Editing a minibinder against an anti-sigma factor antagonist

The target is an anti-sigma factor antagonist from Halodesulfovibrio, or possibly one domain of it: MNEENRIKITEEVVGTSLLMHLSGHLDVVSGSILEKNLAHHILSDRIAVVIDMEGVEYLSSAGLRTLLLMVKQSRRYGTQLFFCNLSSFVKDIFEVSGFNALLTIFETQEGALKQAESLR

The starting binder has 71 residues: SAEVQRRMKIVQEKITETLEKLHPLALSVHANRKIGSDDAKKKVKELLAEAEPLQKILKALFDEDVALDMQ

The predicted pose of the binder on its target:
């Protein structure tokens, strides 16, 4: 059963990379779900994870904190973490919060996947 | 790195205060209204300027936290 505002996460393996599709709201509850899913893949020695945010409509402060924790964990274990397909609203949030300097962001999923494959 | 993480939380909370001012303005601009006023655009620029020093502090603290975590 899906609530209208709950995050939806789908995963797809593309080469040696994981592509995660996010939609909905990233808040305290959904951030915890995302963090747990990503932690499993990071610990599985995956080279790269691409986070497609096309469906993300909202980011709370807790959601932003979750993104920082995910980046920190990816750096600790050597997994590349790429973000793509930010809406204009999310782009504004990232610009004000300073996340553009903290995250690796691509305009398109194709761009992020090409970069991920070059790391093989 | 408990001290670094505590300072990061404080900076993030201050940035969040600025984001809460931005959300109503961003909704007005993105709602495709004819009244995307120059006043709203000016206010967004002011909020970005307010946030800029906090963003630099956050980046420095985050880089330090990551470096300490990798020890």
């Amino acid at each position: 059963m899906n609530e209208e505002n709950r995050i939806k996460i789908t995963e797809e393996v593309v080469g040696t990379s994981l592509l995660m599709h996010l939609s909905g709201h990233l808040d305290v509850v959904s951030g915890s779900i995302l963090e747990k899913n990503l932690a499993h893949h990071i610990l599985s020695d995956r080279i790269a994870v691409v986070i497609d945010m096309e469906g993300v409509e909202y980011l709370s402060s807790a959601g932003l904190r979750t993104l920082l924790l995910m980046v920190k964990q990816s750096r600790r274990y050597g997994t590349q973490l790429f973000f793509c397909n930010l809406s204009s609203f999310v782009k504004d949030i990232f610009e004000v919060s300073g996340f553009n300097a903290l995250l690796t962001i691509f305009e398109t999923q194709e761009g992020a996947l090409k970069q991920a494959e070059s790391l093989r | 790195s408990a001290e670094v993480q505590r300072r990061m939380k404080i900076v993030q909370e201050k940035i969040t205060e600025t984001l809460e001012k931005l959300h109503p303005l961003a909704l007005s601009v993105h709602a495709n209204r004819k009244i995307g006023s120059d006043d709203a655009k000016k206010k967004v620029k002011e909020l970005l300027a307010e946030a800029e020093p906090l963003q630099k502090i956050l980046k420095a603290l985050f880089d330090e936290d990551v470096a300490l975590d990798m020890q």

The site is mostly helical. It includes the target's hydrophobic Leu68, Phe89, Ile93, Val96 and Leu102, with acidic Asp92 and Glu95 in one stretch and basic Lys72, Arg75 and Arg76 in another. The binder meets it with two helices. Every structure and every change in binding here is computed, and none has been confirmed by measurement. Each variant edits the incumbent, the best binder so far, and is compared with it.

We begin with leucine 22 to glutamate, glutamine 55 to methionine and phenylalanine 62 to leucine. Leu22 rests against the target's Asp92 and Val96, Gln55 hydrogen bonds to the backbone of its Glu95 and Val96, and Phe62 lies against its Leu68, Val71, Lys72 and Leu102. Here's the deal with this variant: it is predicted to bind far worse, with no reliable placement. An acid beside an acid, lost hydrogen bonds and a smaller hydrophobic side chain could each contribute.

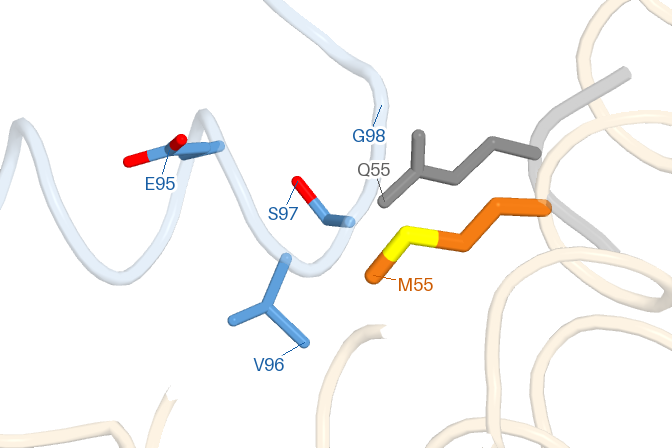
Glutamine 55 to methionine, superimposed near the target's Glu95 to Gly98, with the old side chain gray, the new one orange and target residues blue. Here and below, any dashes link polar atoms that lie close in one sampled model; the text counts only contacts that most of the models share.

Next is alanine 26 to glycine, in the first helix, where the alanine touches the target's Phe89. With this edit, predicted affinity climbs, and the variant becomes the incumbent. Glycine makes no lasting contact, and a few others disappear, including that of the binder's Leu22 with the target's Val96. The contacts don't explain the gain.

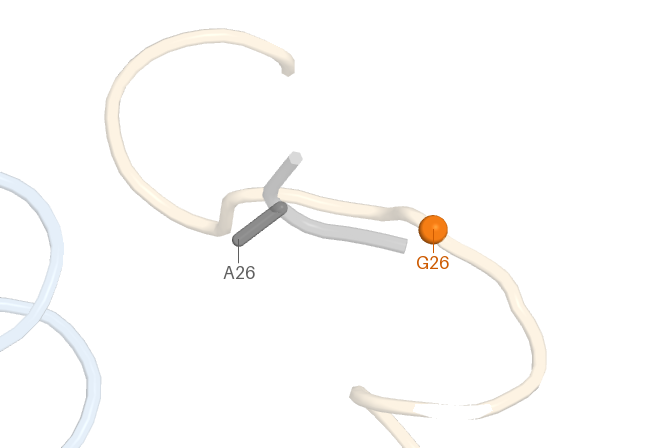
Alanine 26 to glycine, with the two binders superimposed.

Aspartate 63 to glutamate lengthens a second-helix acid that has no consistent partner in the incumbent. The model says this leaves binding about the same, so the incumbent stays. Glu63 reaches the target's Arg75, but salt bridges exposed to water often add little.

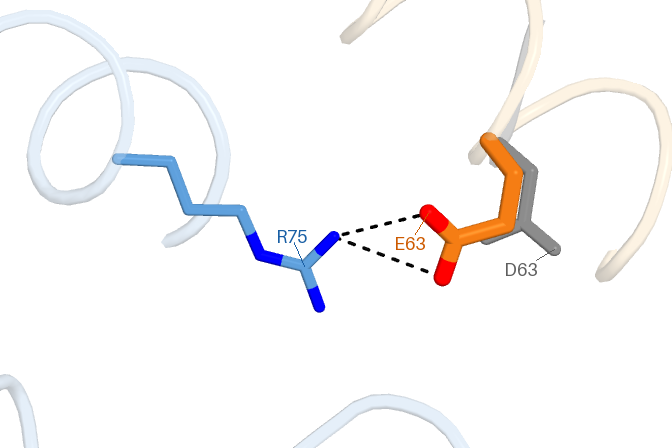
Aspartate 63 to glutamate, with the target's Arg75.

Now come glutamate 20 to valine, histidine 30 to arginine and lysine 45 to alanine. Of the old residues only His30 engages the target, touching Lys91 and making a backbone hydrogen bond with Asp92. This variant is predicted to bind far better, and all three edits carry forward.

Arg30 forms a salt bridge with the target's Asp92, hydrogen bonds to its Ser88 and lies against its Phe89. Val20 grazes the target's Ser61, while Ala45 makes no regular contact. The binder also resettles, moving its Leu19 off the target's Ile93 and onto Leu64, Arg65 and Phe99. That new seat may be more snug, though this variant alone cannot assign credit among the edits.

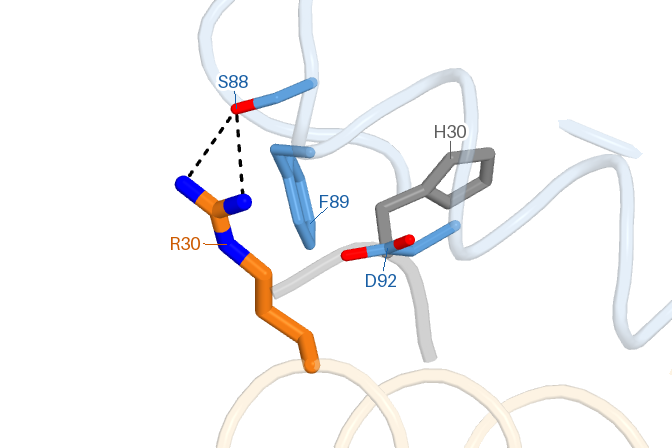
Histidine 30 to arginine, superimposed beside the target's Ser88, Phe89 and Asp92.

The next variant combines leucine 19 to tryptophan, glutamine 55 to serine and phenylalanine 62 to glutamine. Leu19 occupies its new seat, Gln55 holds the target's backbone, and Phe62 covers its Leu68, Val71 and Lys72. With these edits, predicted affinity drops steeply. Trp19 keeps its neighbors and adds the target's Leu68, but Ser55 bonds only to Val96, and Gln62 moves to Phe99 and Leu102. Shorter reach at 55 and the missing ring at 62 are plausible costs.

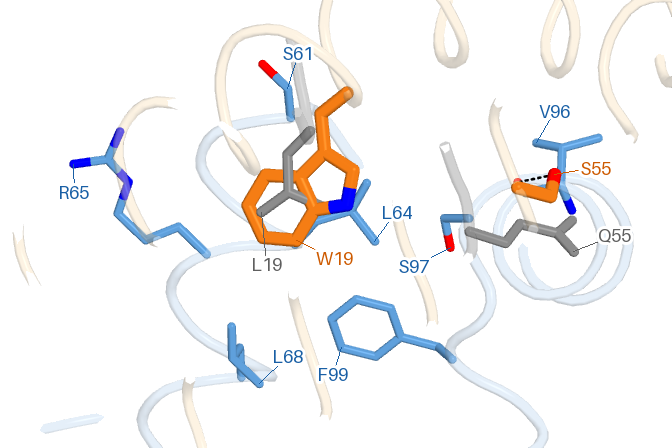
Leucine 19 to tryptophan and glutamine 55 to serine, among target residues including Leu64, Arg65, Val96 and Phe99.

Leucine 25 to tyrosine changes a residue that just brushes the target's Val96. The model says this greatly weakens the interface. Tyr25 finds no stable partner, and the binder moves, returning its Leu19 to the target's Ile93 and Val96, as in the starting design. The long aromatic side chain may fit poorly in the incumbent's arrangement.

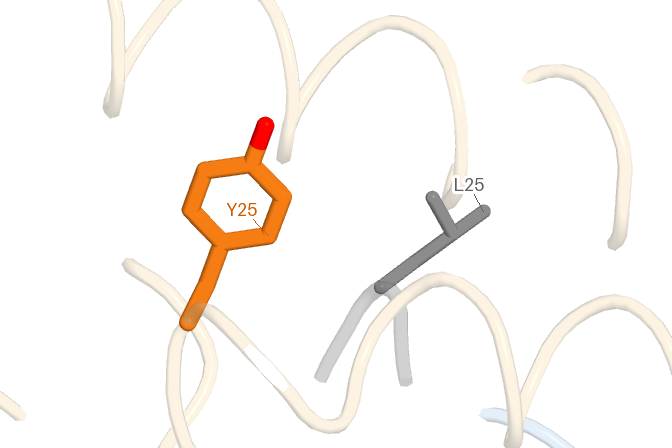
Leucine 25 to tyrosine, with the two binders superimposed.

Histidine 23 to isoleucine comes with leucine 25 to methionine and methionine 70 to tryptophan. His23 hydrogen bonds to the backbone of the target's Leu59 and touches its Ser60 and Ser61, while Leu25 and Met70 skim its Val96 and Arg76, respectively. The predicted result is far worse binding. Ile23 only grazes the target's Phe89, the other two hold no contact, and the binder shifts. Isoleucine's side chain cannot hydrogen bond, which may be part of the cost.

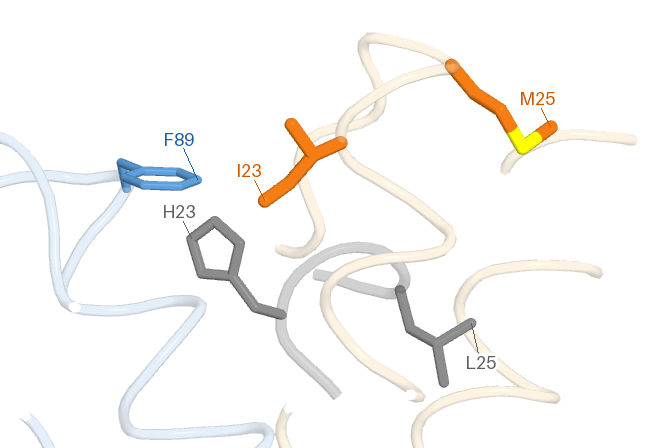
Histidine 23 to isoleucine and leucine 25 to methionine, superimposed near the target's Phe89.

Next are threonine 16 to tryptophan, glycine 26 to valine and lysine 59 to valine. Thr16 lightly touches the target's Arg65, Gly26 just meets its Ile93 and Val96, and Lys59 leans on its Leu102. Where these edits are made, computed affinity falls sharply. Trp16 gains the target's Ser60, Ser61 and Leu64, Val26 skims Asp92, and Val59 keeps Leu102, but the binder's Leu19 is unseated. Added bulk on the first helix may push it out of place.

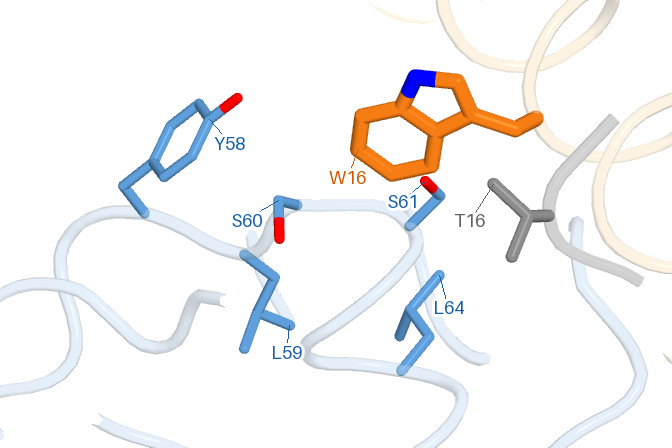
Threonine 16 to tryptophan, superimposed beside the target's Tyr58 to Ser61 and Leu64.

Valine 20 to glutamate restores the starting residue where the valine grazes the target's Ser61. The model says this weakens the interface severely. Glu20 makes no lasting contact, and the binder's Leu19 swings back to the target's Ile93. This isolates position 20 as important to the earlier gain, perhaps because valine tolerates a close approach to the target that a charged side chain, which prefers water, resists.

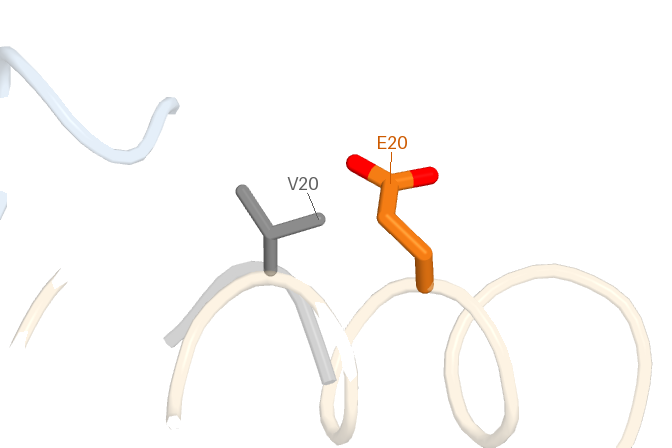
Valine 20 to glutamate, with the two binders superimposed.

Valine 20 to leucine is tried with arginine 33 to lysine and glutamine 55 to tyrosine. Val20 sits by the target's Ser61, Arg33 forms salt bridges with its Asp92 and Glu95, and Gln55 bonds to its backbone. This variant is expected to bind far worse, and the model cannot place it with confidence. Tyrosine cannot reproduce glutamine's bonding geometry, and lysine may bridge two acids less well, but neither effect is isolated.

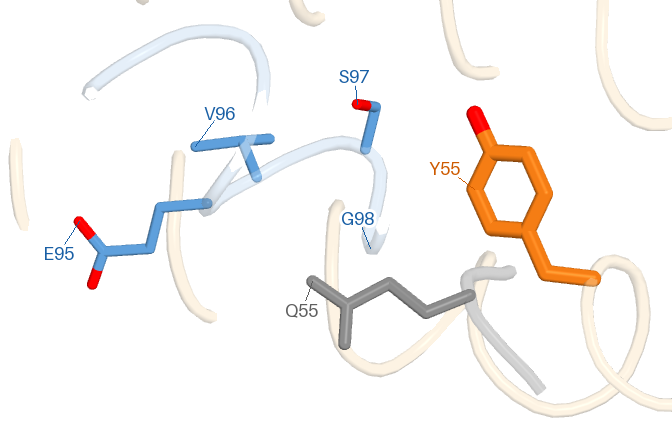
Glutamine 55 to tyrosine, superimposed near the target's Glu95 to Gly98.

Leucine 22 to tyrosine, leucine 48 to lysine and leucine 58 to histidine follow. Leu22 touches the target's Ser97, Leu48 its Glu95, and Leu58 its Phe99 and Leu102. With these edits, predicted affinity slides a long way. Tyr22 hydrogen bonds to the target's Asp92 and Lys48 stays by Glu95, but His58 only skims the hydrophobic patch, and the binder's Leu19 loses its seat. A polar ring probably suits that patch less well than leucine.

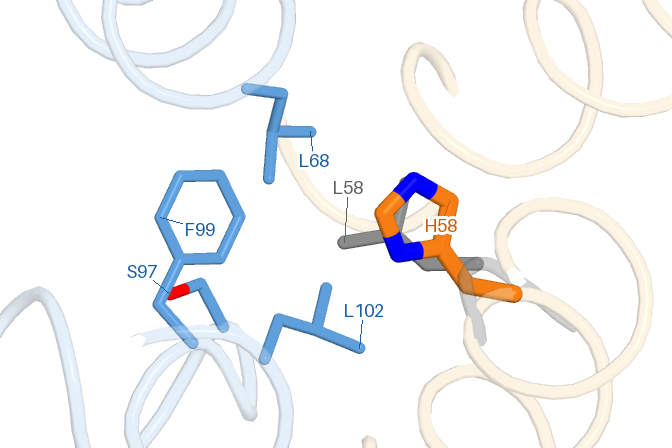
Leucine 58 to histidine, with the target's Leu68, Ser97, Phe99 and Leu102.

Another variant makes methionine 8 to arginine, leucine 48 to arginine and phenylalanine 62 to aspartate. Met8 brushes the target's Lys72, Leu48 meets its Glu95, and Phe62 covers its Leu68, Val71 and Lys72. The model says binding is much weaker and offers no dependable structure. Putting a charge against hydrophobic Leu68 and Val71 is a likely cost, though the arginines may contribute.

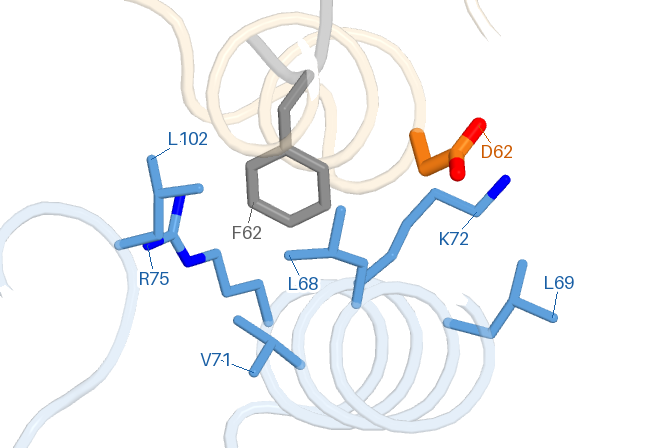
Phenylalanine 62 to aspartate, superimposed among target residues including Leu68, Val71, Lys72 and Leu102.

Leucine 27 to phenylalanine puts a ring where the leucine nestles against the target's Phe89. Here the prediction is far worse binding. Phe27 makes only glancing contact with that residue, and the binder's Leu19 again retreats to the target's Ile93 and Val96. Aromatic rings can pair well, but this spot seems to suit leucine's smaller shape.

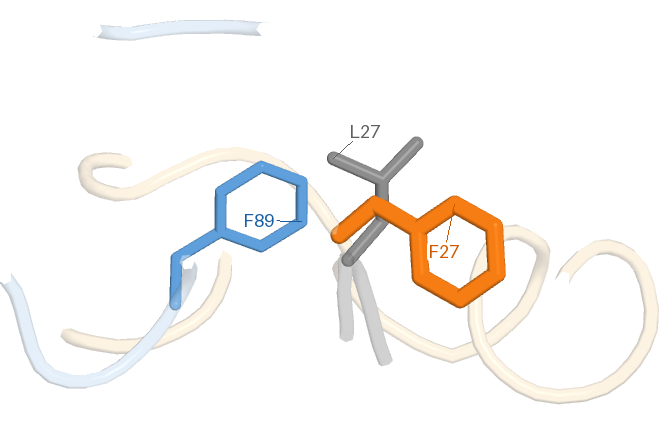
Leucine 27 to phenylalanine, superimposed beside the target's Phe89.

Leucine 25 to histidine revisits the light contact with the target's Val96. With this edit, predicted affinity is roughly preserved, and the incumbent stays. His25 brushes Val96 just as leucine does. The position evidently accepts a small polar ring, so tyrosine's trouble may be its size.

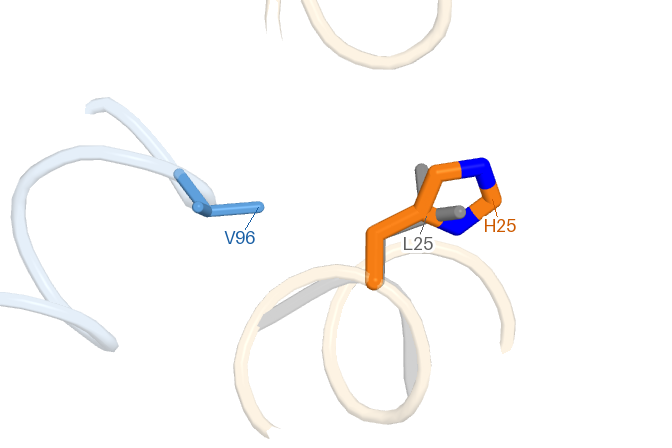
Leucine 25 to histidine, with the target's Val96.

Glutamine 12 to glutamate joins leucine 19 to arginine and aspartate 65 to glutamine. Gln12 grazes the target's Lys72, Asp65 forms a salt bridge with it, and Leu19 lies against its Leu64, Arg65 and Phe99. The model says the interface becomes far weaker. Yet Glu12 takes over the salt bridge, Gln65 hydrogen bonds to the target's Arg75, and Arg19 bonds to its Ser61. Those bonds may not repay lodging a positive charge in a partly hydrophobic seat beside the target's own Arg65.

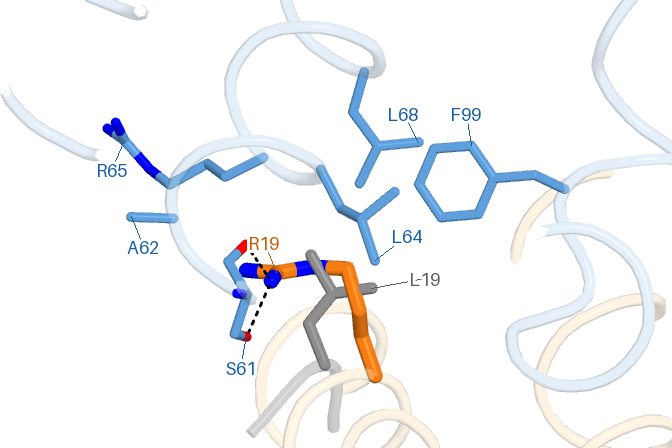
Leucine 19 to arginine, among target residues including Ser61, Leu64, Arg65 and Phe99.

Arginine 30 to histidine restores the starting residue where arginine engages the target's Ser88, Phe89 and Asp92. This variant is predicted to bind about the same, and the incumbent stays. His30 touches all three, with a hydrogen bond to Asp92 replacing the salt bridge. The arginine therefore seems to account for little of the earlier gain.

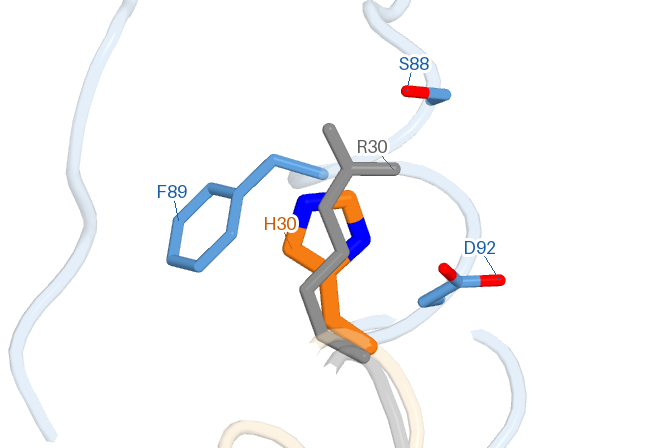
Arginine 30 to histidine, with the target's Ser88, Phe89 and Asp92.

Leucine 22 to arginine is combined with leucine 58 to tyrosine and phenylalanine 62 to tyrosine. Leu22 meets the target's Ser97, while Leu58 and Phe62 cover the patch around its Phe99 and Leu68. With these edits, predicted affinity plunges, and no trustworthy placement emerges. All three add size and polarity, which these surfaces may not accommodate.

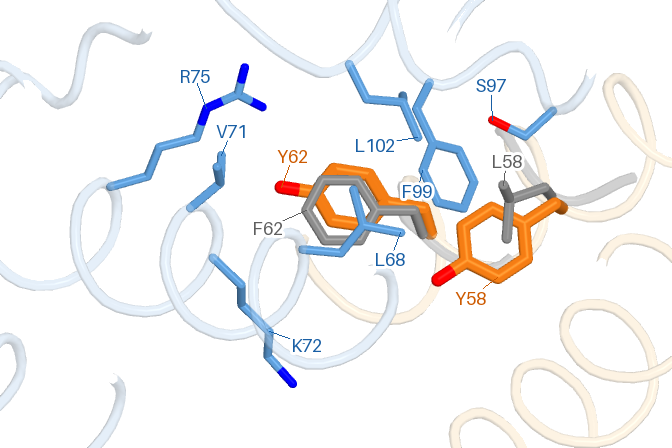
Phenylalanine 62 to tyrosine and leucine 58 to tyrosine, superimposed among target residues including Leu68, Val71, Phe99 and Leu102.

The best design overall carries glutamate 20 to valine, alanine 26 to glycine, histidine 30 to arginine and lysine 45 to alanine. Its modelled interface is confident, and it is predicted to bind far better than the start: SAEVQRRMKIVQEKITETLVKLHPLGLSVRANRKIGSDDAKKKVAELLAEAEPLQKILKALFDEDVALDMQ

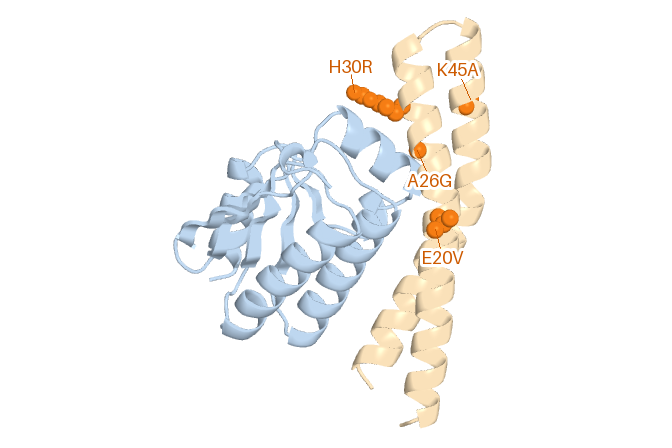
The final complex, with the target pale blue, the binder pale orange and the side chains that differ from the start as orange spheres.

Against this target, the predictions favor a first helix that seats Leu19 against the target's Leu64, Arg65 and Phe99. Single edits support valine over glutamate at binder position 20, glycine over alanine at 26, and leucine over phenylalanine at 27. Position 25 accepts leucine or histidine, and position 30 accepts arginine or histidine facing the target's Asp92.

Other preferences are less certain, because they rest on combined edits. The predictions favor keeping the binder's hydrophobic Leu58 and Phe62 over the target's Leu68, Val71, Phe99 and Leu102, and keeping His23 and Gln55 to hydrogen bond with the target's backbone. Complementary charges complete the modelled interface, with the binder's Arg33 facing the target's Asp92 and Glu95, and its Asp65 and Asp69 facing Lys72 and Arg76. What to avoid, by these predictions, is charge or polarity on the hydrophobic patches, glutamate at 20, and large aromatic side chains at 25 or 27, where even a position with little direct contact can dislodge the binder.